# Mutational analysis of a minibinder against a YopX domain

A tryptophan, set just beyond a pair of phenylalanines in a helical stretch, was the most distinctive residue of the site studied on this YopX protein domain-containing protein. Nearby leucines, further phenylalanines and the N-terminal loop completed a largely hydrophobic surface.

Target sequence: MVVPKFRAWDTFDEDMVNDIFFSWQDCGYESLNECLSDERWKFMQSTGKMDSTGQVEVYAGDILYYPDQDEDNYGIIKFDEDTLALVLDNGYERFVYGDYGMGKVIGNIYQNKDLVDYILGGRK

Starting binder, 63 residues: SELEEEVLELIEEFAKEFGVEVPEDLIQALLEYVKENGLTPETIREVKKYLFNYAIAEYLAQQ

Predicted structure:
């Protein structure tokens, strides 16, 4: 059985928490359900794949940089409800995220909001 | 074995403390992990992290 792997964005402290179990326990919740239902935490599932450098694990919400035909391209890892798959969304089209990372992780949707706006809304 | 019994006790304690049910195939995977790597503070932490990630996945699937 493959167990999903998660990280969490802490909307209160504005910090990414990769070791959720240890950091979460210090917050004083009385039950797991109390913690998981708190809107403070935004959970992001790992793709189970490394980026193009081979050293950074790729999660939902990550922003990837990839060159294509001598152009710089950017995309966001998302769960696509239509295909039920993790996809790379560059603002124009969506790709199924493949067996190997096709790009380098350069940020994420919580820490790089200006880049998200550029990718999804600022280009025509 | 005694190793298996200790891992099963850890899983039961986690399940009671955090209010989750651990499926048999996850239990078996955790037993195999500890059998290969030993029962150490580090492997216990990894077992607990796997169980916590499972609980997150179960919670999110119900949303």
């Amino acid at each position: 059985m493959v167990v999903p792997k998660f990280r969490a964005w802490d909307t209160f402290d504005e910090d990414m928490v990769n070791d959720i179990f240890f950091s979460w326990q210090d917050c004083g919740y009385e039950s797991l359900n109390e913690c998981l239902s708190d809107e403070r935490w935004k959970f992001m599932q790992s793709t189970g794949k490394m980026d193009s450098t081979g050293q950074v694990e790729v999660y939902a919400g990550d922003i990837l940089y990839y060159p294509d035909q001598d152009e710089d391209n950017y995309g966001i890892i998302k769960f696509d409800e239509d295909t039920l798959a993790l996809v790379l969304d560059n603002g124009y089209e969506r790709f199924v995220y493949g067996d190997y990372g096709m790009g380098k992780v350069i940020g994420n949707i919580y820490q790089n909001k200006d880049l998200v706006d550029y990718i999804l809304g600022g280009r025509k | 074995s005694e190793l298996e019994e200790e891992v099963l006790e850890l899983i039961e304690e986690f399940a009671k403390e955090f209010g989750v049910e651990v499926p048999e195939d996850l239990i078996q995977a955790l037993l195999e992990y500890v059998k290969e790597n030993g029962l150490t503070p580090e492997t216990i932490r990894e077992v607990k992290k796997y169980l916590f990630n499972y609980a997150i996945a179960e919670y999110l699937a119900q949303q």

The binder engaged mainly through its third helix, with F52 against target I20, F21, W24 and L32, and I56 against target F6 and F43. Each step mutated the best design so far, termed the reference. All structures and effects came from calculations on the interface, and none was measured in the laboratory.

## Step 1: Y50->T

Binder Y50, in helix 3, rested on target V3. Its replacement by threonine was predicted to stabilize the complex, and the variant became the reference. T50 kept the V3 contact, while binder F18 lost its contact with target F21. A compact, beta-branched side chain may have fitted beside the valine more easily than a bulky ring.

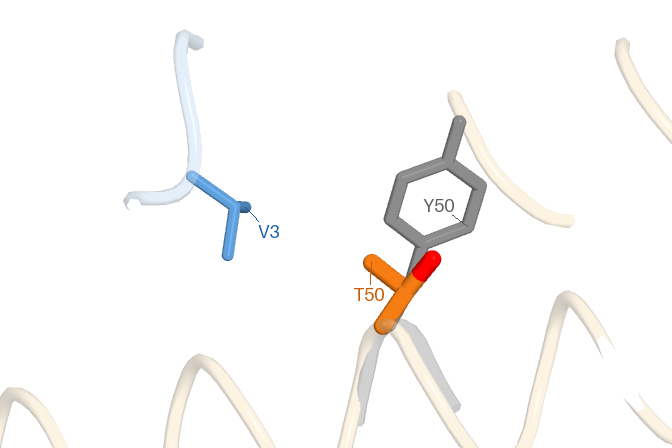
Y50->T beside target V3, with the old side chain gray, the new one orange and the target blue. Each close-up shows one of several predicted models, with close polar atoms joined by dashes; only those that persist from model to model count as bonds in the text.

## Step 2: F18->L

In the reference, F18 of binder helix 1 lay against target L32 and L36. Predicted affinity was lower with leucine, so F18 stayed. L18 reached only L32, although binder Y59 gained a contact with target N33. The smaller side chain probably covered the leucine pair less completely.

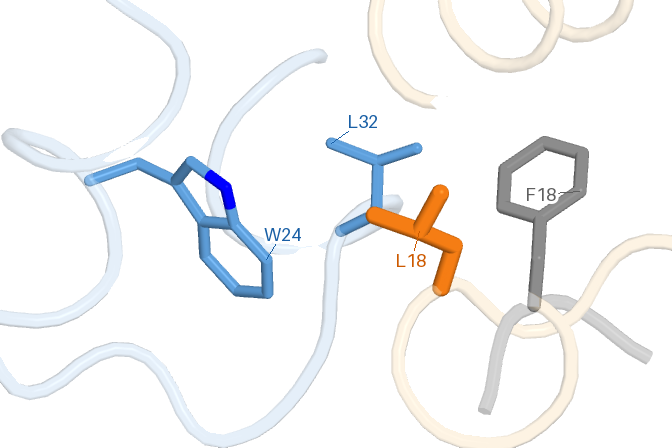
F18->L near target W24 and L32, with the old binder superimposed on the new pose.

## Step 3: E36->Q + R45->M + K49->E

Binder E36, in helix 2, had no stable partner on the target. In helix 3, R45 grazed target F21, while K49 contacted F21 and formed a salt bridge with target D19. The triple mutant outperformed the reference in silico and replaced it.

M45 lay against target F21 and F22, E49 retained F21 without the salt bridge, and Q36 remained off the interface. Binder I56 gained target L36, whereas F52 lost target F22 and N53 lost its hydrogen bond to the backbone of target F6. Methionine's flexible, nonpolar chain suits aromatic rings and may have offset these losses, but no mutation was isolated.

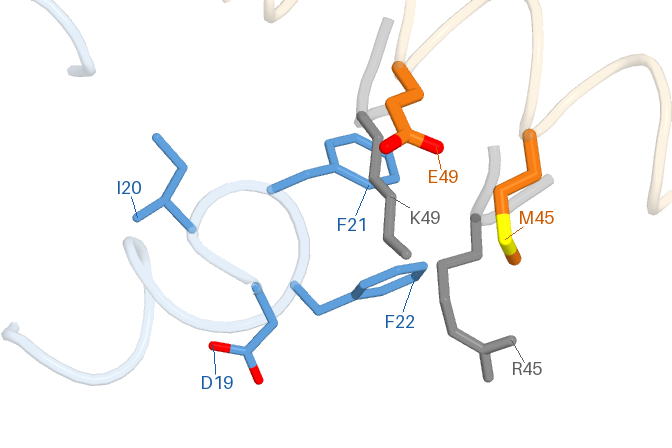
R45->M + K49->E with target D19, I20, F21 and F22.

## Step 4: A57->M + E58->V + Y59->F

Near the end of binder helix 3, A57 touched target P4 and F6, Y59 touched target L36 and S37, and E58 made no lasting contact. The calculation favored the combination, and all three mutations were carried forward.

M57 and F59 kept their predecessors' partners, and V58 found none. Contacts also appeared between binder N53 and target F6, and between binder Y54 and target V3. Methionine may have filled more space beside P4 and F6, and phenylalanine may have spared a hydroxyl from partial burial, though their contributions could not be separated.

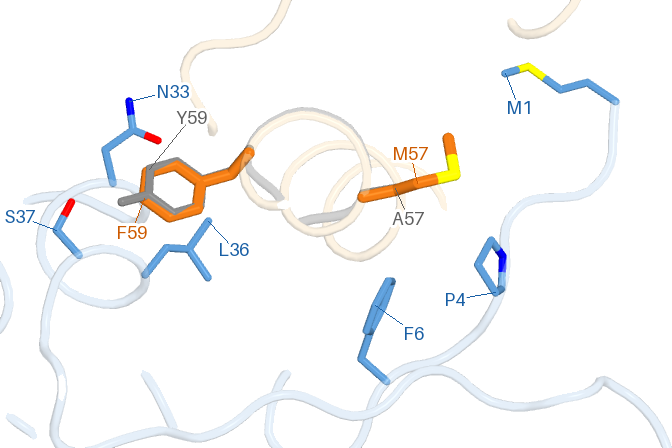
A57->M + Y59->F with target P4, F6, L36 and S37.

## Step 5: E49->D

Binder E49, which leaned on target F21, was shortened by one methylene. The variant was predicted to bind far worse and was discarded. D49 had no stable target contact, and binder M45 also lost F21. Binder I56 lost target L36, although N53 recovered its hydrogen bond to the target F6 backbone. Since the charge was unchanged, glutamate's advantage probably lay in its reach toward the ring.

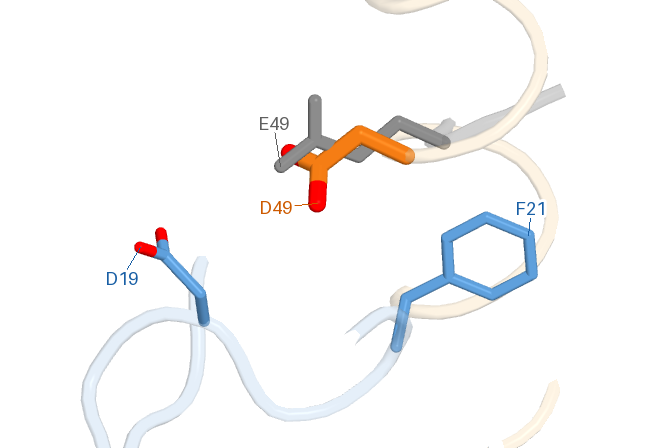
E49->D with target D19 and F21.

## Step 6: T50->W + Y54->F + F59->Y

Along binder helix 3, T50 contacted target V3, Y54 contacted target M1 and V3, and F59 contacted target L36 and S37. Together these mutations were strongly disfavored by the calculation, and none was kept. All those contacts persisted, and Y59 added a hydrogen bond to the backbone of target L36, so the contacts alone did not explain the result. Renewed bulk at position 50 was a plausible cause, given step 1.

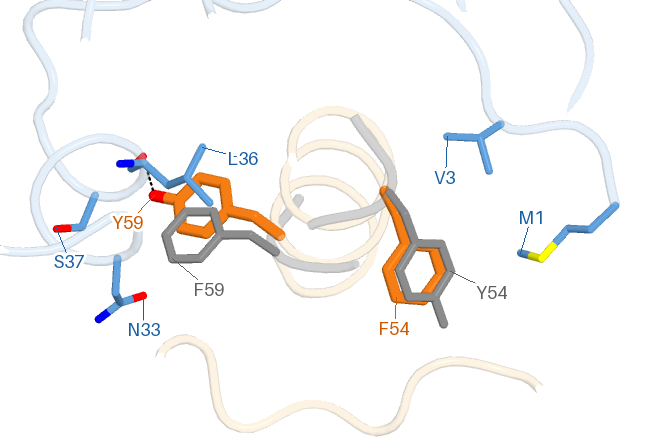
Y54->F + F59->Y with target M1, V3, L36 and S37.

## Step 7: E9->A + L31->I + I44->M

Binder E9, L31 and I44, in helices 1, 2 and 3 respectively, had no persistent contact with the target. Predicted affinity was much lower for the mutant, and the reference stood. The new residues made no steady contacts either, leaving the loss unexplained at the interface. Altered packing among the binder's own helices was one possibility.

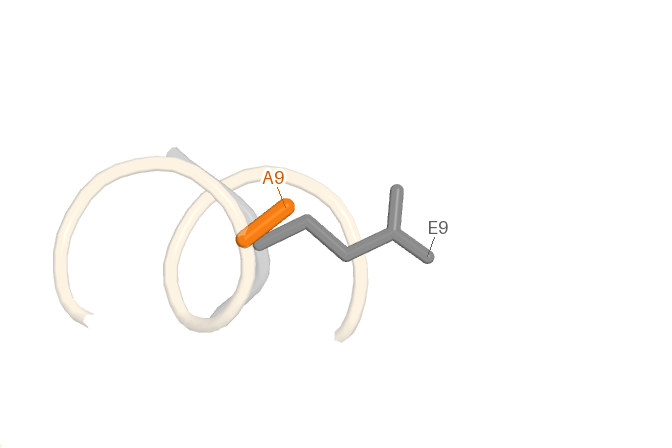
E9->A, with the old binder superimposed on the new pose and no target residue near enough to draw.

## Step 8: E49->K + T50->D + M57->L

Binder E49 met target F21, T50 met target V3, and M57 met target P4 and F6. This set underperformed by a wide margin in silico and was dropped. K49 lay on target F21 and F22 and L57 kept P4 and F6, but D50 only brushed V3. Binder L26 lost target M1, while I56 gained target I20. A carboxylate beside a nonpolar valine was probably costly, although the other mutations may have contributed.

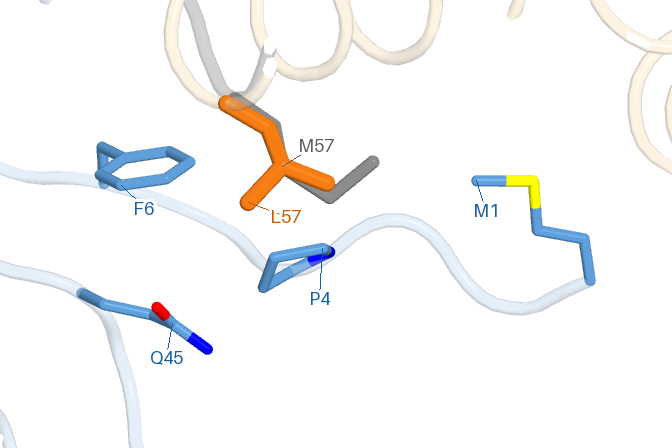
M57->L with target M1, P4, F6 and Q45.

## Step 9: E2->Y

Binder E2, at the start of helix 1, did not engage the target. Tyrosine left predicted affinity essentially unchanged and was not adopted. Y2 also found no partner, presumably because it lay too far from the site.

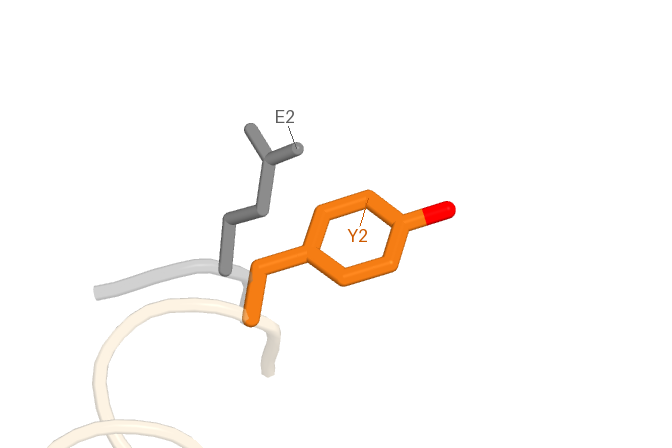
E2->Y, with no target residue near enough to draw.

## Step 10: D25->E

D25, in binder helix 2, touched target M1. The glutamate variant performed about as well as the reference in silico, and D25 was retained. E25 kept the contact and added a hydrogen bond to the M1 backbone. Such a bond at a chain terminus may have offered little over hydrogen bonding to water.

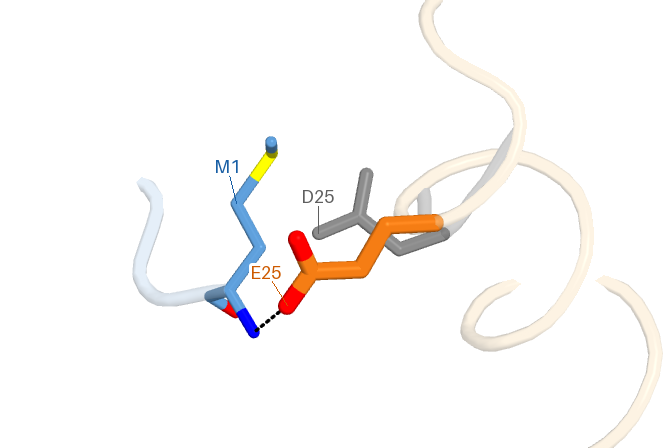
D25->E beside target M1.

## Step 11: G19->S + F52->W + N53->F

The binder's loop residue G19 skimmed target N33. In helix 3, F52 sat among target I20, F21, W24 and L32, and N53 adjoined target F6. The mutations were predicted to destabilize the complex greatly and were rejected.

W52 kept the same partners, F53 spread over target K5, F6 and I20, and S19 had no lasting contact. Binder K48 lost target F21, while D25 gained a hydrogen bond to the target M1 backbone. The larger rings may have crowded the center of the interface, or the loop may have needed glycine's flexibility.

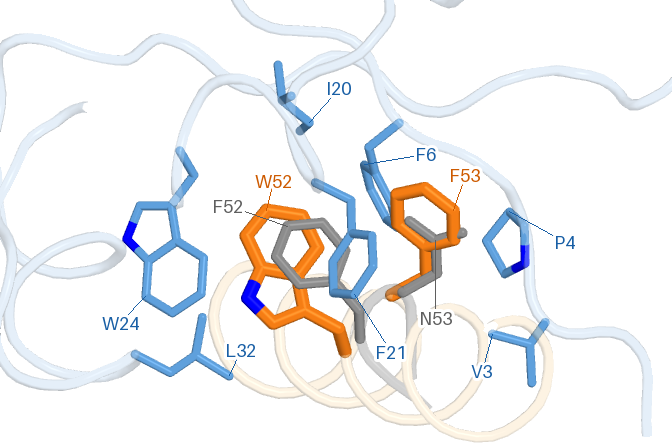
F52->W + N53->F with target F6, I20, F21, W24 and L32.

## Step 12: L26->F + E49->K + A61->R

L26, in binder helix 2, contacted target M1 and V3; in helix 3, E49 contacted target F21 and A61 had no partner. The resulting design was predicted to bind worse and was set aside. F26 kept M1 and V3, K49 touched target F21 and F22, and R61 reached target F79. However, binder P23 and D25 lost M1, and I56 lost target F43. The larger ring at position 26 may have shifted M1 away from its other partners, but its effect was not isolated.

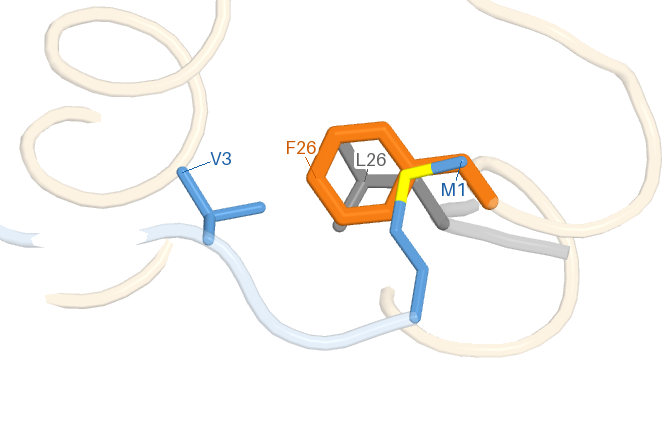
L26->F with target M1 and V3.

## Step 13: I27->K

I27, in binder helix 2, made no sustained contact with the target. The calculation was largely indifferent to lysine here, and the reference was unchanged. K27 also stayed clear of the target, and its charge was probably accommodated by solvent.

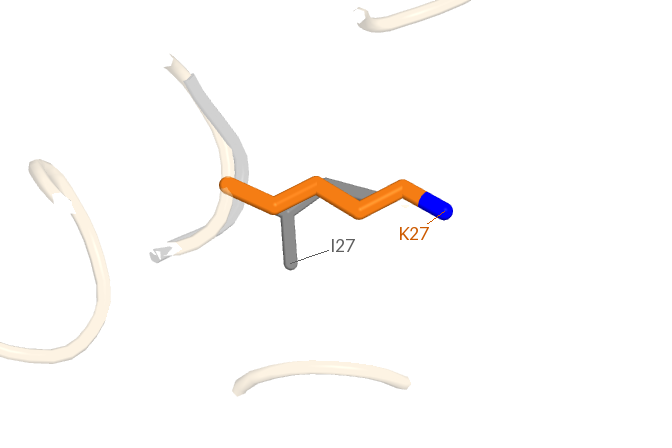
I27->K, with no target residue near enough to draw.

## Step 14: V20->I + D25->E + E49->K

The binder's loop residue V20 had no stable contact in the reference, whereas D25 touched target M1 and E49 touched target F21. Predicted affinity fell sharply, and the mutations were not kept. Binder I20 found no partner, E25 hydrogen-bonded to the M1 backbone, and I56 gained target I20. K49 exchanged the F21 contact for a salt bridge with target D19. As D25->E alone had been neutral, this exchange or the bulkier loop residue was the likelier cause.

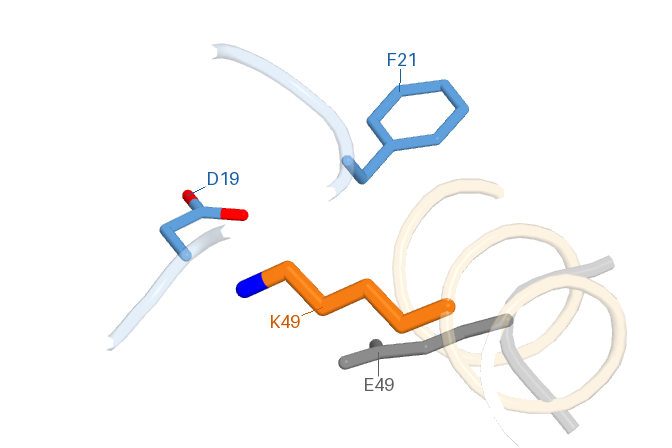
E49->K with target D19 and F21.

## Step 15: E9->A + D25->E + T50->S

Binder E9 lay off the interface, D25 adjoined target M1, and T50 adjoined target V3. The calculation heavily disfavored this variant, leaving the reference in place. A9 made no contact and E25 kept M1, but S50 scarcely reached V3, and binder L26 lost M1. Removing threonine's methyl group may have loosened the hold on the target's N-terminal loop, although E9->A, shared with step 7, could not be excluded.

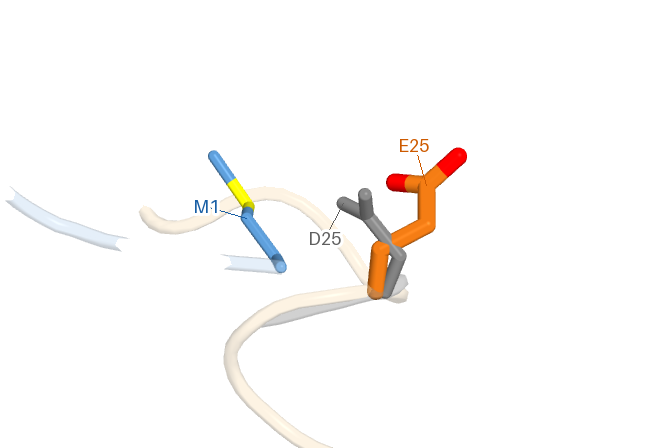
D25->E next to target M1.

## Step 16: E49->F

Binder E49, lying against target F21, was replaced by phenylalanine. The mutant underperformed in silico, and glutamate remained. F49 contacted target K5 as well as F21, but binder N53 lost target F6 and I56 lost target F43. Accommodating the rigid ring may have disturbed packing farther along helix 3.

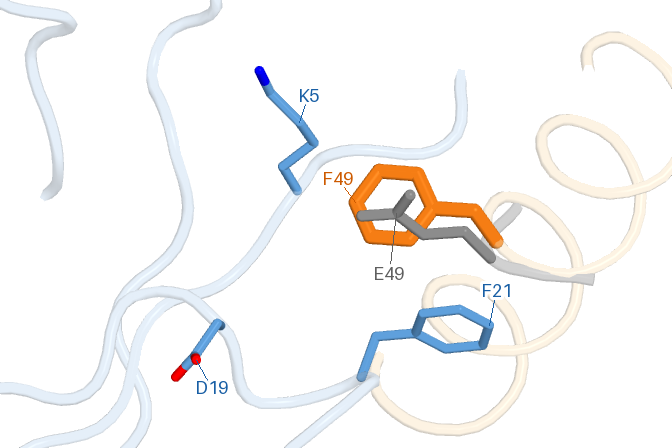
E49->F with target K5, D19 and F21.

## The final design and the preferences of the site

The best design was the reference established in step 4, carrying E36->Q + R45->M + K49->E + Y50->T + A57->M + E58->V + Y59->F. It was predicted to bind far better than the starting binder, and its interface was modelled with confidence.

Final sequence: SELEEEVLELIEEFAKEFGVEVPEDLIQALLEYVKQNGLTPETIMEVKETLFNYAIMVFLAQQ

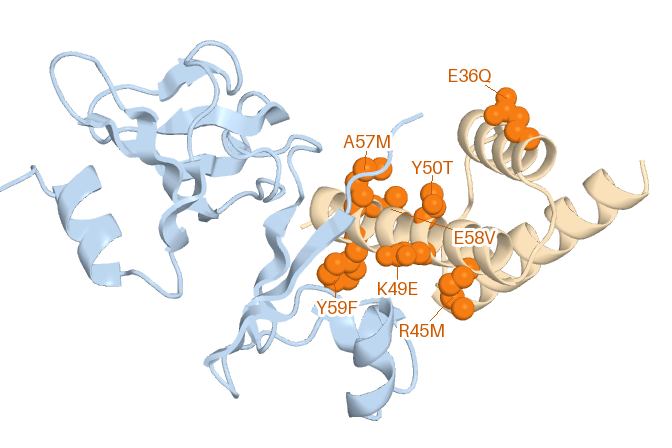
The final complex, with the target pale blue, the binder pale orange and side chains that differ from the start as orange spheres.

The predictions favored a largely nonpolar face on binder helix 3. F52 occupied the patch around target W24, I56 and L60 covered target F6 and F43, and M45, K48 and E49 gathered around target F21. Binder M57 met target P4 and F6, and F59 met target L36 and S37, although these two residues and M45 were favored only in combinations. Binder P23, D25, L26 and Y54 held the target's N-terminus.

Single mutations gave the clearest guidance. The calculations preferred phenylalanine to leucine at binder position 18, beside target L32, and compact threonine to tyrosine at position 50, beside target V3. At position 49 they preferred glutamate, flexible and long enough to reach target F21, to either aspartate or phenylalanine.

Combinations were disfavored when they restored lysine at position 49, replaced T50, put larger rings at positions 52 and 53, or changed E9, L31 and I44 together. An added hydrogen bond or salt bridge was not enough to raise predicted affinity. Overall, the predictions favored side chains sized to fit the target's hydrophobic surface over extra bulk or new polar bonds.